Mutating a nanobody against a RovC-like DNA-binding domain protein, one round at a time

The target is the T6SS Transcription factor RovC-like DNA binding domain-containing protein from unclassified Sphingobium.

Target sequence: MIIDPGPDFPVPHALPGLQQLQQAEDGTHAVLFAGGRTIRLWLRGPQREPRTAFHLLDDPLFDERLRATSHARLWLRGTGGSATPQSDLSPFQAARFDLMLRLLDAHVDGATLRELAYLAYPAMPDLSATLWKASSERRGTHRLLTQALRLRDGDYRDLLRAG

Starting nanobody, numbered sequentially like the target: EVQLVESGGGLVQTGDSLRLSCAASGSPVTSYPTAWFRQAPGKQRELVARVWRAGDVFYADFAKVRFTISRDTAKQTVYLQMSSLRPEDTAVYYCAVRINNADYWGQGTQVTVSS

The two are predicted to dock like this:
């Protein structure tokens, strides 16, 4: 997710749950582990905004991005260490959701199903075209991507029906 | 327009290490999927390594142990660290960035590994 930090935003090295940190001219790239979820941040810089701003791409993933942003915002404002939303997601559900978001991001960037399979199944060997077409990895990746796309669409419809 | 410039190639001996660099102008290249490819004389261009937007990395089998792709967002540079180089690693190495499903390529940098 993309953030324009304000003056009260935590310094990158003090981010709660920090796993990876990479400094850049365009800002800082951080990976957090927060309440059983992996959160990937791009803190854009140099920024002189009076308040922290979160950028949400208005793309087909908007609702998923909005939920992830809400969770990250709570975590970053100091409630994450004690008020994690763990009751909503198990560690297995959180890891699966993170994988689904990473697959959706790569899919939008033009990843083929085979390229997505290497994200979902990092130990997958270099299969021939014939073996790839028949592989369980291909079927599992297609199912995961389809499920991710449906959850994005279904969450919209379900929310509207419940309201 | 995105322009990519590779550097760090050269003539080295078997067992040496090299770090290739790929820099871009006019775009935050480290925020997009970036890849290294190589092409030896008479062979097809082949993927060496890729880093996706979210940071997931992929390596070709020949590169998994000896090569590392990384990003330095402060310098807007993508690296390929190559270790334990062998004569079969001799090739022109190309950087590519994917922006809006279009690939942009650098000019390539020659790596030559002598016996």
């Amino acid at each position: 997710m993309i953030i324009d930090p304000g003056p009260d935003f935590p310094v990158p090295h003090a981010l709660p749950g920090l796993q990876q940190l990479q400094q850049a001219e365009d800002g800082t790239h951080a990976v957090l582990f927060a309440g059983g979820r992996t959160i990937r941040l791009w803190l854009r810089g140099p920024q002189r905004e009076p308040r922290t701003a979160f950028h949400l791409l208005d793309d087909p993933l908007f609702d998923e991005r909005l939920r992830a942003t809400s969770h990250a915002r709570l975590w970053l404002r100091g409630t994450g260490g004690s008020a994690t939303p763990q009751s909503d997601l198990s560690p297995f559900q959180a890891a699966r959701f993170d994988l689904m978001l990473r697959l959706l991001d790569a899919h939008v960037d033009g990843a083929t199903l085979r390229e997505l399979a290497y994200l979902a199944y990092p130990a997958m060997p270099d299969l021939s075209a014939t073996l790839w077409k028949a592989s369980s990895e291909r079927r599992g990746t297609h199912r995961l991507l389809t499920q991710a796309l449906r959850l994005r669409d279904g969450d919209y419809r379900d929310l509207l029906r419940a309201g | 327009e995105v322009q990519l410039v590779e550097s760090g190639g050269g003539l080295v001996q078997t067992g040496d290490s090299l770090r290739l660099s790929c820099a871009a102008s006019g775009s935050p290249v480290t925020s997009y999927p970036t890849a290294w490819f190589r092409q030896a004389p008479g062979k097809q261009r082949e993927l060496v390594a890729r880093v996706w937007r979210a940071g997931d990395v992929f390596y070709a089998d020949f590169a998994k142990v000896r090569f590392t792709i990384s990003r330095d967002t402060a310098k807007q540079t993508v690296y390929l660290q190559m270790s334990s180089l062998r004569p079969e690693d001799t090739a022109v190495y190309y950087c590519a960035v994917r922006i809006n499903n279009a690939d942009y390529w650098g000019q390539g940098t020659q790596v030559t590994v002598s016996s």

Every structure and every change in binding described here comes from computation; none has been measured in a laboratory.

1. The first mutant, W52Y + A54S, alters two nearby CDR2 positions, and its predicted binding is much weaker, so the starting design remains the best design so far. There, binder Trp52 packs on target Ala106, Ala111, Glu115 and Leu119, a patch that suits a broad aromatic side chain. Binder Ala54 only grazes target Arg102. The calculation finds no reliable placement for the mutant, so the contacts cannot explain the drop, and the pair does not show which replacement matters.

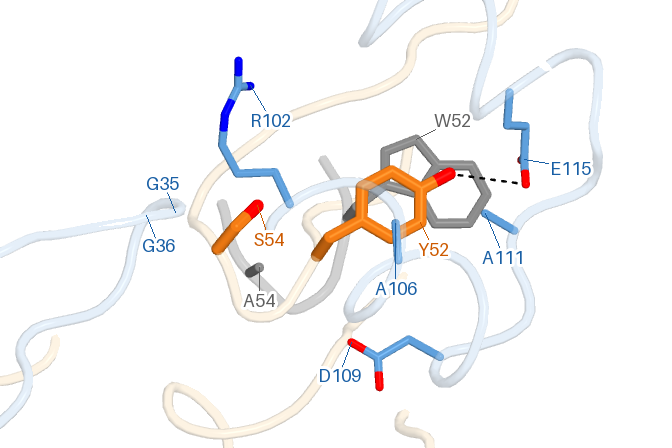
W52Y and A54S, with the old side chains in gray, the new ones in orange and target residues including Arg102, Ala106, Ala111 and Glu115 in blue. Each close-up shows one of several predicted models, with close polar atoms joined by dashes; a bond that most other predictions lack is treated as absent in the text.

2. The next mutant places P28R in CDR1, A54S in CDR2 and N101K in CDR3. This P28R + A54S + N101K set is expected to enhance affinity, and it becomes the best design so far. Pro28 had no steady contact, whereas Arg28 packs on target Leu61 and forms a salt bridge with target Glu64. Ser54 now packs on target Arg102. Lys101 has no steady contact, giving up the hydrogen bond from Asn101 to the backbone of target Gly110. The pose also shifts, bringing binder Arg53 near target Arg67, a like charge. The new salt bridge at position 28 probably helps, but three replacements arrive together and none can claim the gain.

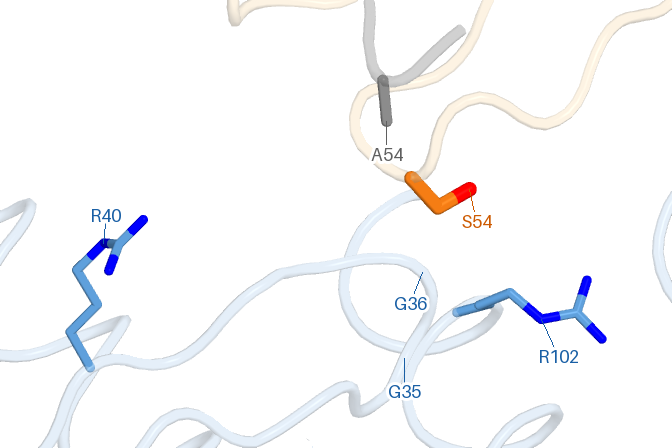
A54S in CDR2, shown with target Gly35, Gly36, Arg40 and Arg102.

3. P33L + R53N + S54R changes one CDR1 and two CDR2 positions, and it is strongly disfavored by the calculation; all three are dropped. In the best design so far, binder Pro33 packs on target Asp109, and Ser54 packs on target Arg102. Binder Arg53 forms a salt bridge with Asp109 and packs on target Arg67, even though Arg67 and Arg37 carry the same charge as it does. The mutant has no dependable pose. One likely cost is at position 53, since neutral asparagine cannot form that salt bridge.

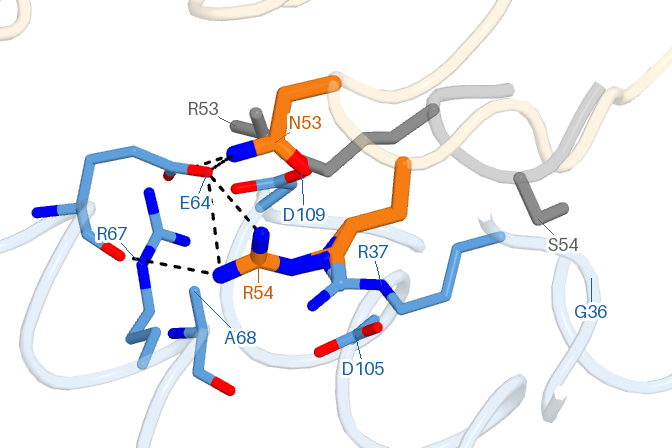
S54R and R53N, shown with target residues including Arg37, Arg67, Asp105 and Asp109.

4. With P33M + S54M, two methionines enter, one in CDR1 and one in CDR2. Predicted binding is sharply reduced, and the best design so far is unchanged. The replacements affect Pro33, which packs on target Asp109, and Ser54, which packs on target Arg102. No trustworthy arrangement emerges for either methionine. Methionine is longer and more flexible than proline, as is the leucine of the previous mutant, so position 33 may favor a compact side chain. Both tests included other changes, which leaves this tentative.

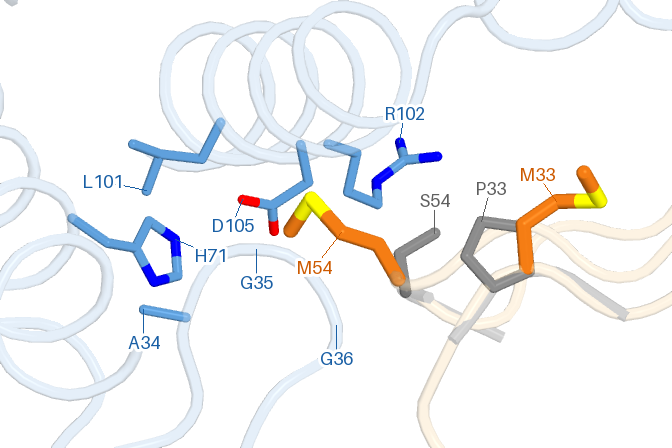
S54M and P33M, with the mutant laid onto the earlier design's pose near target Gly36, Arg102 and Asp105.

5. The mutant R53W + S54Y + D56M rebuilds a stretch of CDR2, and it is expected to reduce affinity greatly, so none of it is kept. Binder Arg53 and Ser54 lose the roles already described, and the third replacement removes Asp56, which packs on target Leu119 and forms a salt bridge with target Arg102. Again the calculation cannot place the mutant with confidence. Tryptophan and methionine are both uncharged, so the salt bridges to target Asp109 and Arg102 are probably lost together.

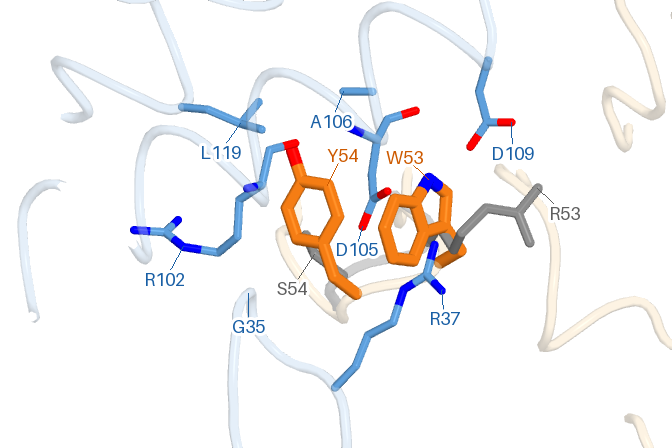
R53W and S54Y, with the mutant laid onto the earlier design's pose near target Arg37, Arg102, Asp105 and Asp109.

6. R28T + D56A pairs a CDR1 replacement with a CDR2 replacement. Predicted binding is much weaker, and the best design so far stands. Here the lost contacts are visible. Thr28 makes no steady contact, where Arg28 packs on target Leu61 and pairs with target Glu64. Ala56 merely grazes target Leu119, where Asp56 also holds target Arg102. Losing two salt bridges at once likely accounts for much of the drop, though their shares cannot be separated.

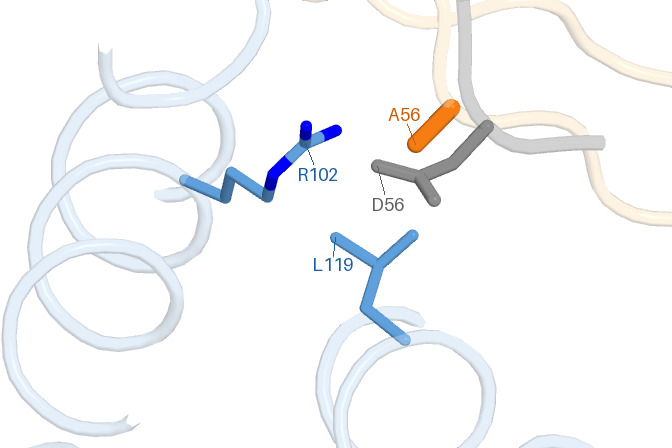
D56A in CDR2, shown with target Arg102 and Leu119.

7. R28M + Y32W + R98G spans CDR1 and CDR3, and the calculation disfavors it strongly; the best design so far carries on without it. Besides Arg28, this mutant replaces binder Tyr32, which hydrogen-bonds to target Glu64, and binder Arg98, which at this stage lies only loosely against target Asp109 and Gly110. The new side chains have no reliable pose. Uncharged methionine cannot keep the salt bridge to Glu64, which may be part of the loss.

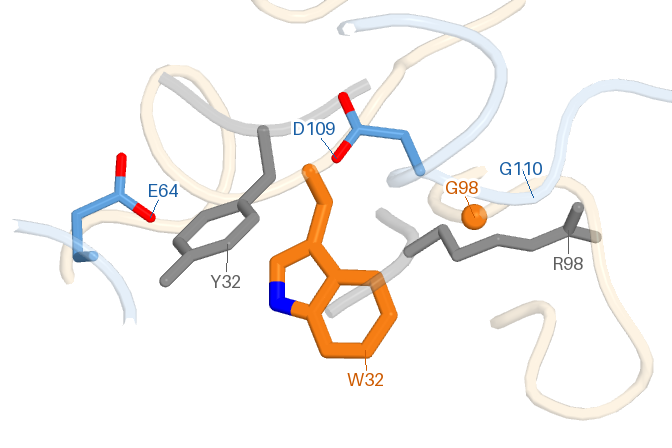
R98G and Y32W, shown with target Glu64, Asp109 and Gly110.

8. In S54T + D56H + F58W, all three replacements fall in CDR2. Predicted binding is greatly reduced, and the earlier residues stay. Ser54 packs on target Arg102, Asp56 forms its salt bridge with the same arginine, and binder Phe58 packs on target Tyr118. The mutant's pose is too uncertain to show what replaces these contacts. Histidine cannot supply the negative charge of aspartate, so the link to Arg102 is a plausible casualty.

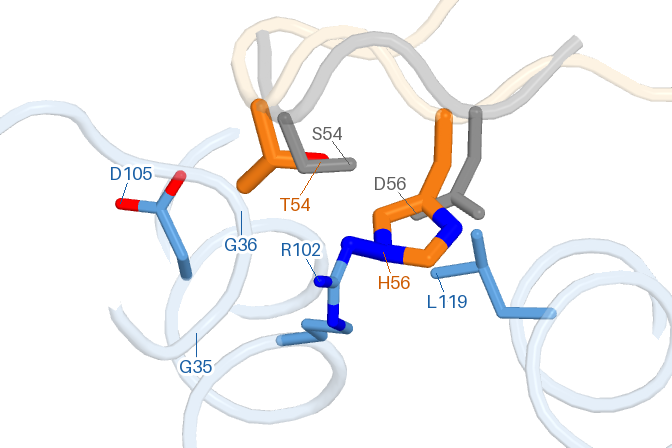
D56H and S54T, shown with target Gly36, Arg102, Asp105 and Leu119.

9. R28P + W52L + S54A returns positions 28 and 54 to their starting residues and puts leucine at 52. The mutant is expected to lower affinity severely, and it is set aside. The nanobody settles in a different pose. Leu52 packs on target Ala106 and Asp109, losing Ala111, Glu115 and Leu119. Pro28 has no steady contact, and Ala54 lies loosely near target Ile2, Trp42 and Asp109. Leucine has no aromatic ring to cover the patch under Trp52, a likely handicap, but the other two replacements also remove contacts.

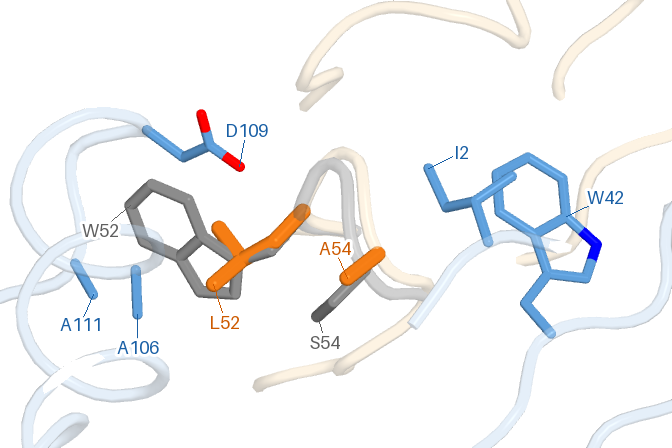
W52L and S54A, with the old binder laid onto the new pose near target Trp42, Ala106, Asp109 and Ala111.

10. The mutant Y32T + S54F + R98P touches all three CDRs. Its predicted binding is far weaker, and the best design so far keeps Tyr32, Ser54 and Arg98. Those residues respectively hydrogen-bond to target Glu64, pack on target Arg102, and sit loosely by target Asp109 and Gly110. Since no confident placement is available, the contacts do not reveal which of the three replacements does the damage.

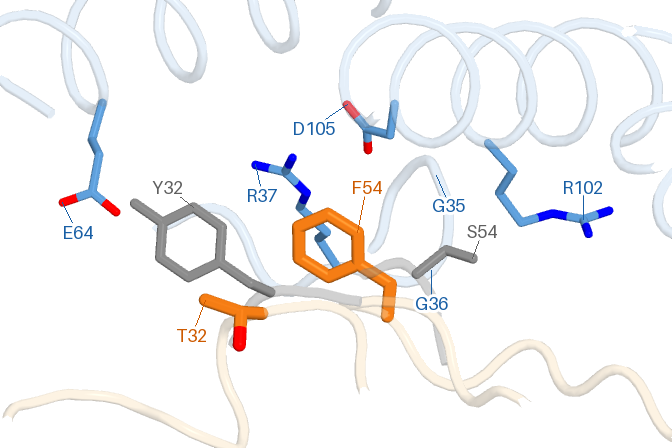
S54F and Y32T, with the mutant laid onto the earlier design's pose near target Arg37, Glu64, Arg102 and Asp105.

11. R53Y + S54Y sets two tyrosines side by side in CDR2. The calculation strongly disfavors the pair, so Arg53 and Ser54 remain. Neither tyrosine receives a dependable position. As with asparagine and tryptophan before it, tyrosine at 53 lacks the positive charge that pairs with target Asp109, which probably counts against it. What the second tyrosine contributes remains unclear.

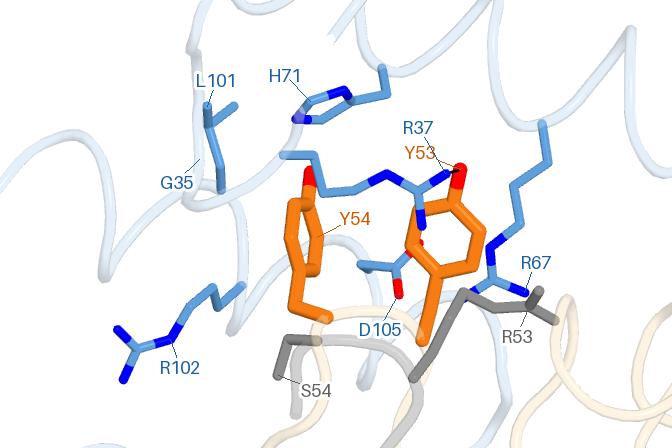
S54Y and R53Y, shown with target residues including Arg37, Arg67, Arg102 and Asp105.

12. For Y32K + R53G + F58W, predicted binding is reduced, and the best design so far does not change. Lys32 has no steady contact in place of the hydrogen bond to target Glu64. Gly53 hydrogen-bonds through its backbone to target Arg67 and Asp109, but it has no side chain to form the salt bridge, a probable cost. Trp58 still packs on target Tyr118. In the shifted pose, binder Ser31 packs on and hydrogen-bonds to target Asp63, while Ser54 moves from target Arg102 to Asp105.

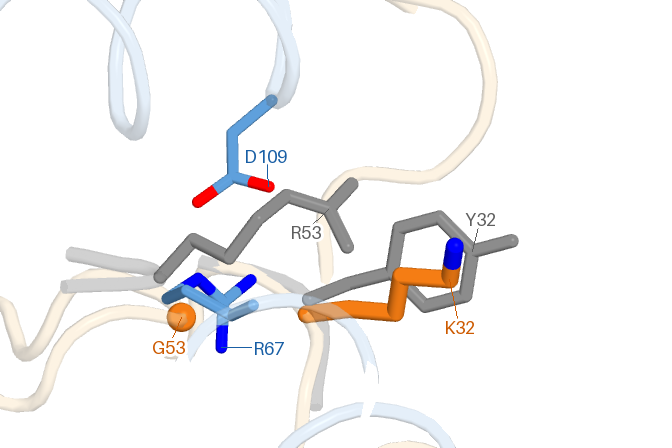
R53G and Y32K, with the old binder laid onto the new pose near target Arg67 and Asp109.

13. W52Y + F58H changes two aromatic residues of CDR2. Predicted binding is improved, and this mutant becomes the best design so far. Tyr52 gives up target Ala106 and Ala111, yet still packs on Glu115 and Leu119, and its side chain hydrogen-bonds to the backbone of Glu115. His58 keeps the packing on target Tyr118. Around them, binder Arg50 packs on Glu115, Ser54 moves from target Arg102 to Gly36, Asp56 no longer packs on Arg102, and the backbone of Asp61 hydrogen-bonds to target Asp126. Tyrosine's polar hydroxyl may help at 52, but W52Y fared badly in the first mutant, beside Phe58, so the gain belongs to the pair.

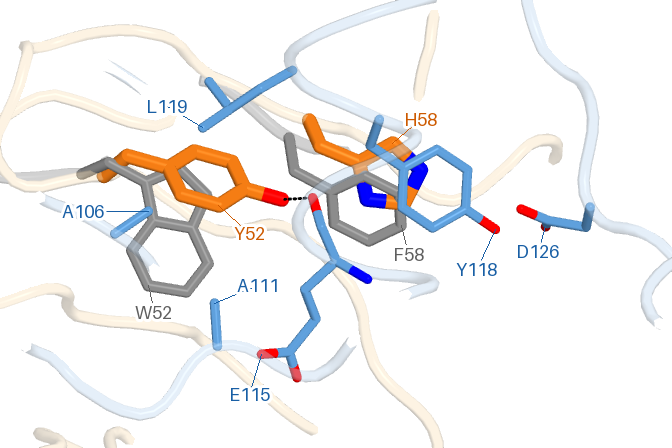
W52Y and F58H, shown with target residues including Glu115, Tyr118, Leu119 and Asp126.

14. Y52W + R98G restores tryptophan in CDR2 and removes a CDR3 side chain. The mutant is expected to reduce affinity drastically, and Tyr52 and Arg98 stay. Trp52 recovers its packing on target Ala106 and Ala111, and Ser54 and Asp56 again pack on target Arg102, but Arg50 leaves target Glu115. In the best design so far, Arg98 forms a salt bridge with Glu115, packs on target Gly110 and hydrogen-bonds to its backbone; Gly98 has no steady contact. Losing that charged side chain is a likely cause, though the tryptophan may share the blame.

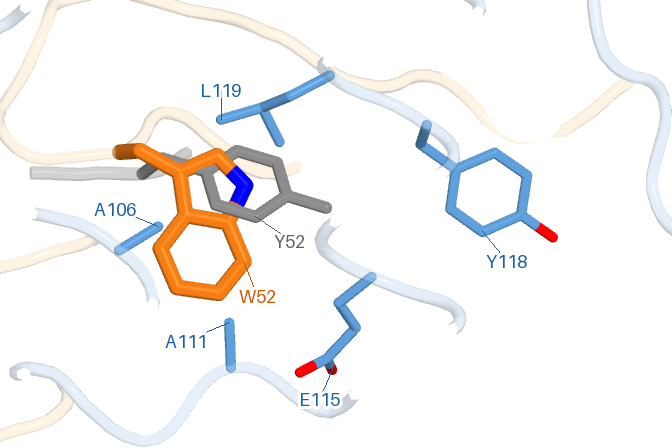
Y52W in CDR2, shown with target Ala106, Ala111, Glu115, Tyr118 and Leu119.

15. R28P + H58F brings back two starting residues, one in CDR1 and one in CDR2. Predicted binding is much weaker, and neither is adopted. In the current pose Arg28 only grazes target Leu61, while His58 packs on target Tyr118, as Phe58 did earlier. The contacts therefore do not explain so large a loss, and the mutant has no reliable pose to consult. It does place Phe58 beside Tyr52, the same combination as in the first mutant.

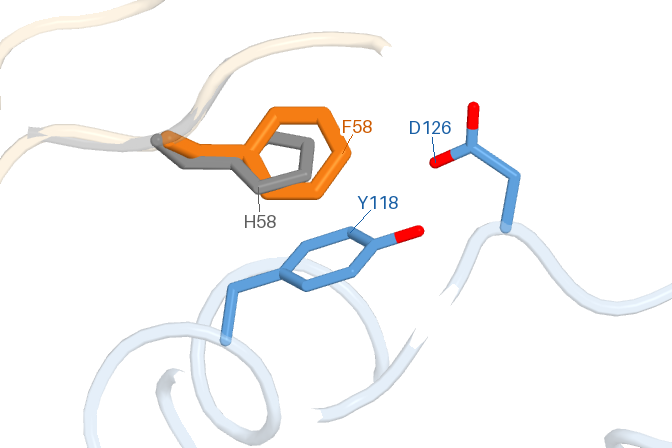
H58F, with the mutant laid onto the earlier design's pose near target Tyr118 and Asp126.

16. H58F + R98N combines the same CDR2 replacement with a neutral residue in CDR3, and the calculation disfavors it heavily, leaving the best design so far in place. No confident arrangement is found. Asparagine is polar but uncharged, so it cannot form the salt bridge between binder Arg98 and target Glu115, a likely part of the loss. The share due to Phe58 is unknown.

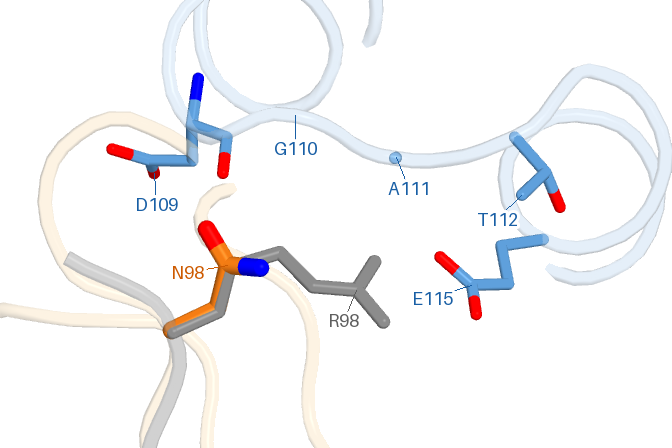
R98N, with the mutant laid onto the earlier design's pose near target Gly110, Thr112 and Glu115.

The best design overall is the thirteenth mutant, which carries P28R, A54S, N101K, W52Y and F58H relative to the start. Its predicted binding is far stronger than that of the starting design, and its modelled interface is moderately confident.

Final nanobody: EVQLVESGGGLVQTGDSLRLSCAASGSRVTSYPTAWFRQAPGKQRELVARVYRSGDVHYADFAKVRFTISRDTAKQTVYLQMSSLRPEDTAVYYCAVRINKADYWGQGTQVTVSS

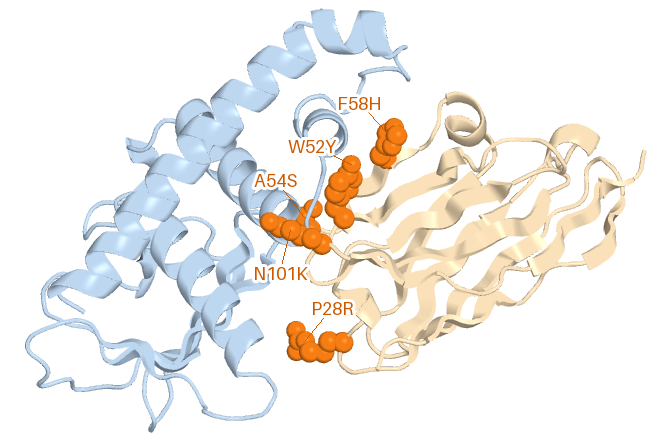
The whole final complex, with the target in pale blue, the binder in pale orange and the side chains that differ from the start as orange spheres.

What this target wants from a binder

The predictions favor a nanobody that matches the target's charges. Position 53 should be arginine, to pair with target Asp109; asparagine, tryptophan, tyrosine and glycine all accompany losses. Position 56 should be aspartate, to pair with target Arg102; methionine, alanine and histidine all fare badly. Position 98 should be arginine, facing target Glu115 and Gly110, since glycine, proline and asparagine never help. Arginine at 28 is also favored over threonine, methionine and proline, although its contact is slight in the final pose.

Positions 52 and 58 are best chosen together. Tyrosine with histidine is the favored pair, and tryptophan with phenylalanine serves in the earlier designs, but tyrosine beside phenylalanine fails each time it appears, always with another change present. Leucine at 52 is also best avoided.

Compact proline at 33, tyrosine at 32 and small serine at 54 are the safer choices, though the reason at 54 is unclear, because larger side chains and alanine alike accompany losses. Nearly all these replacements were tested in combination, so each lesson is a lean rather than a rule. Above all, the predictions advise against trading a paired charge for a neutral side chain.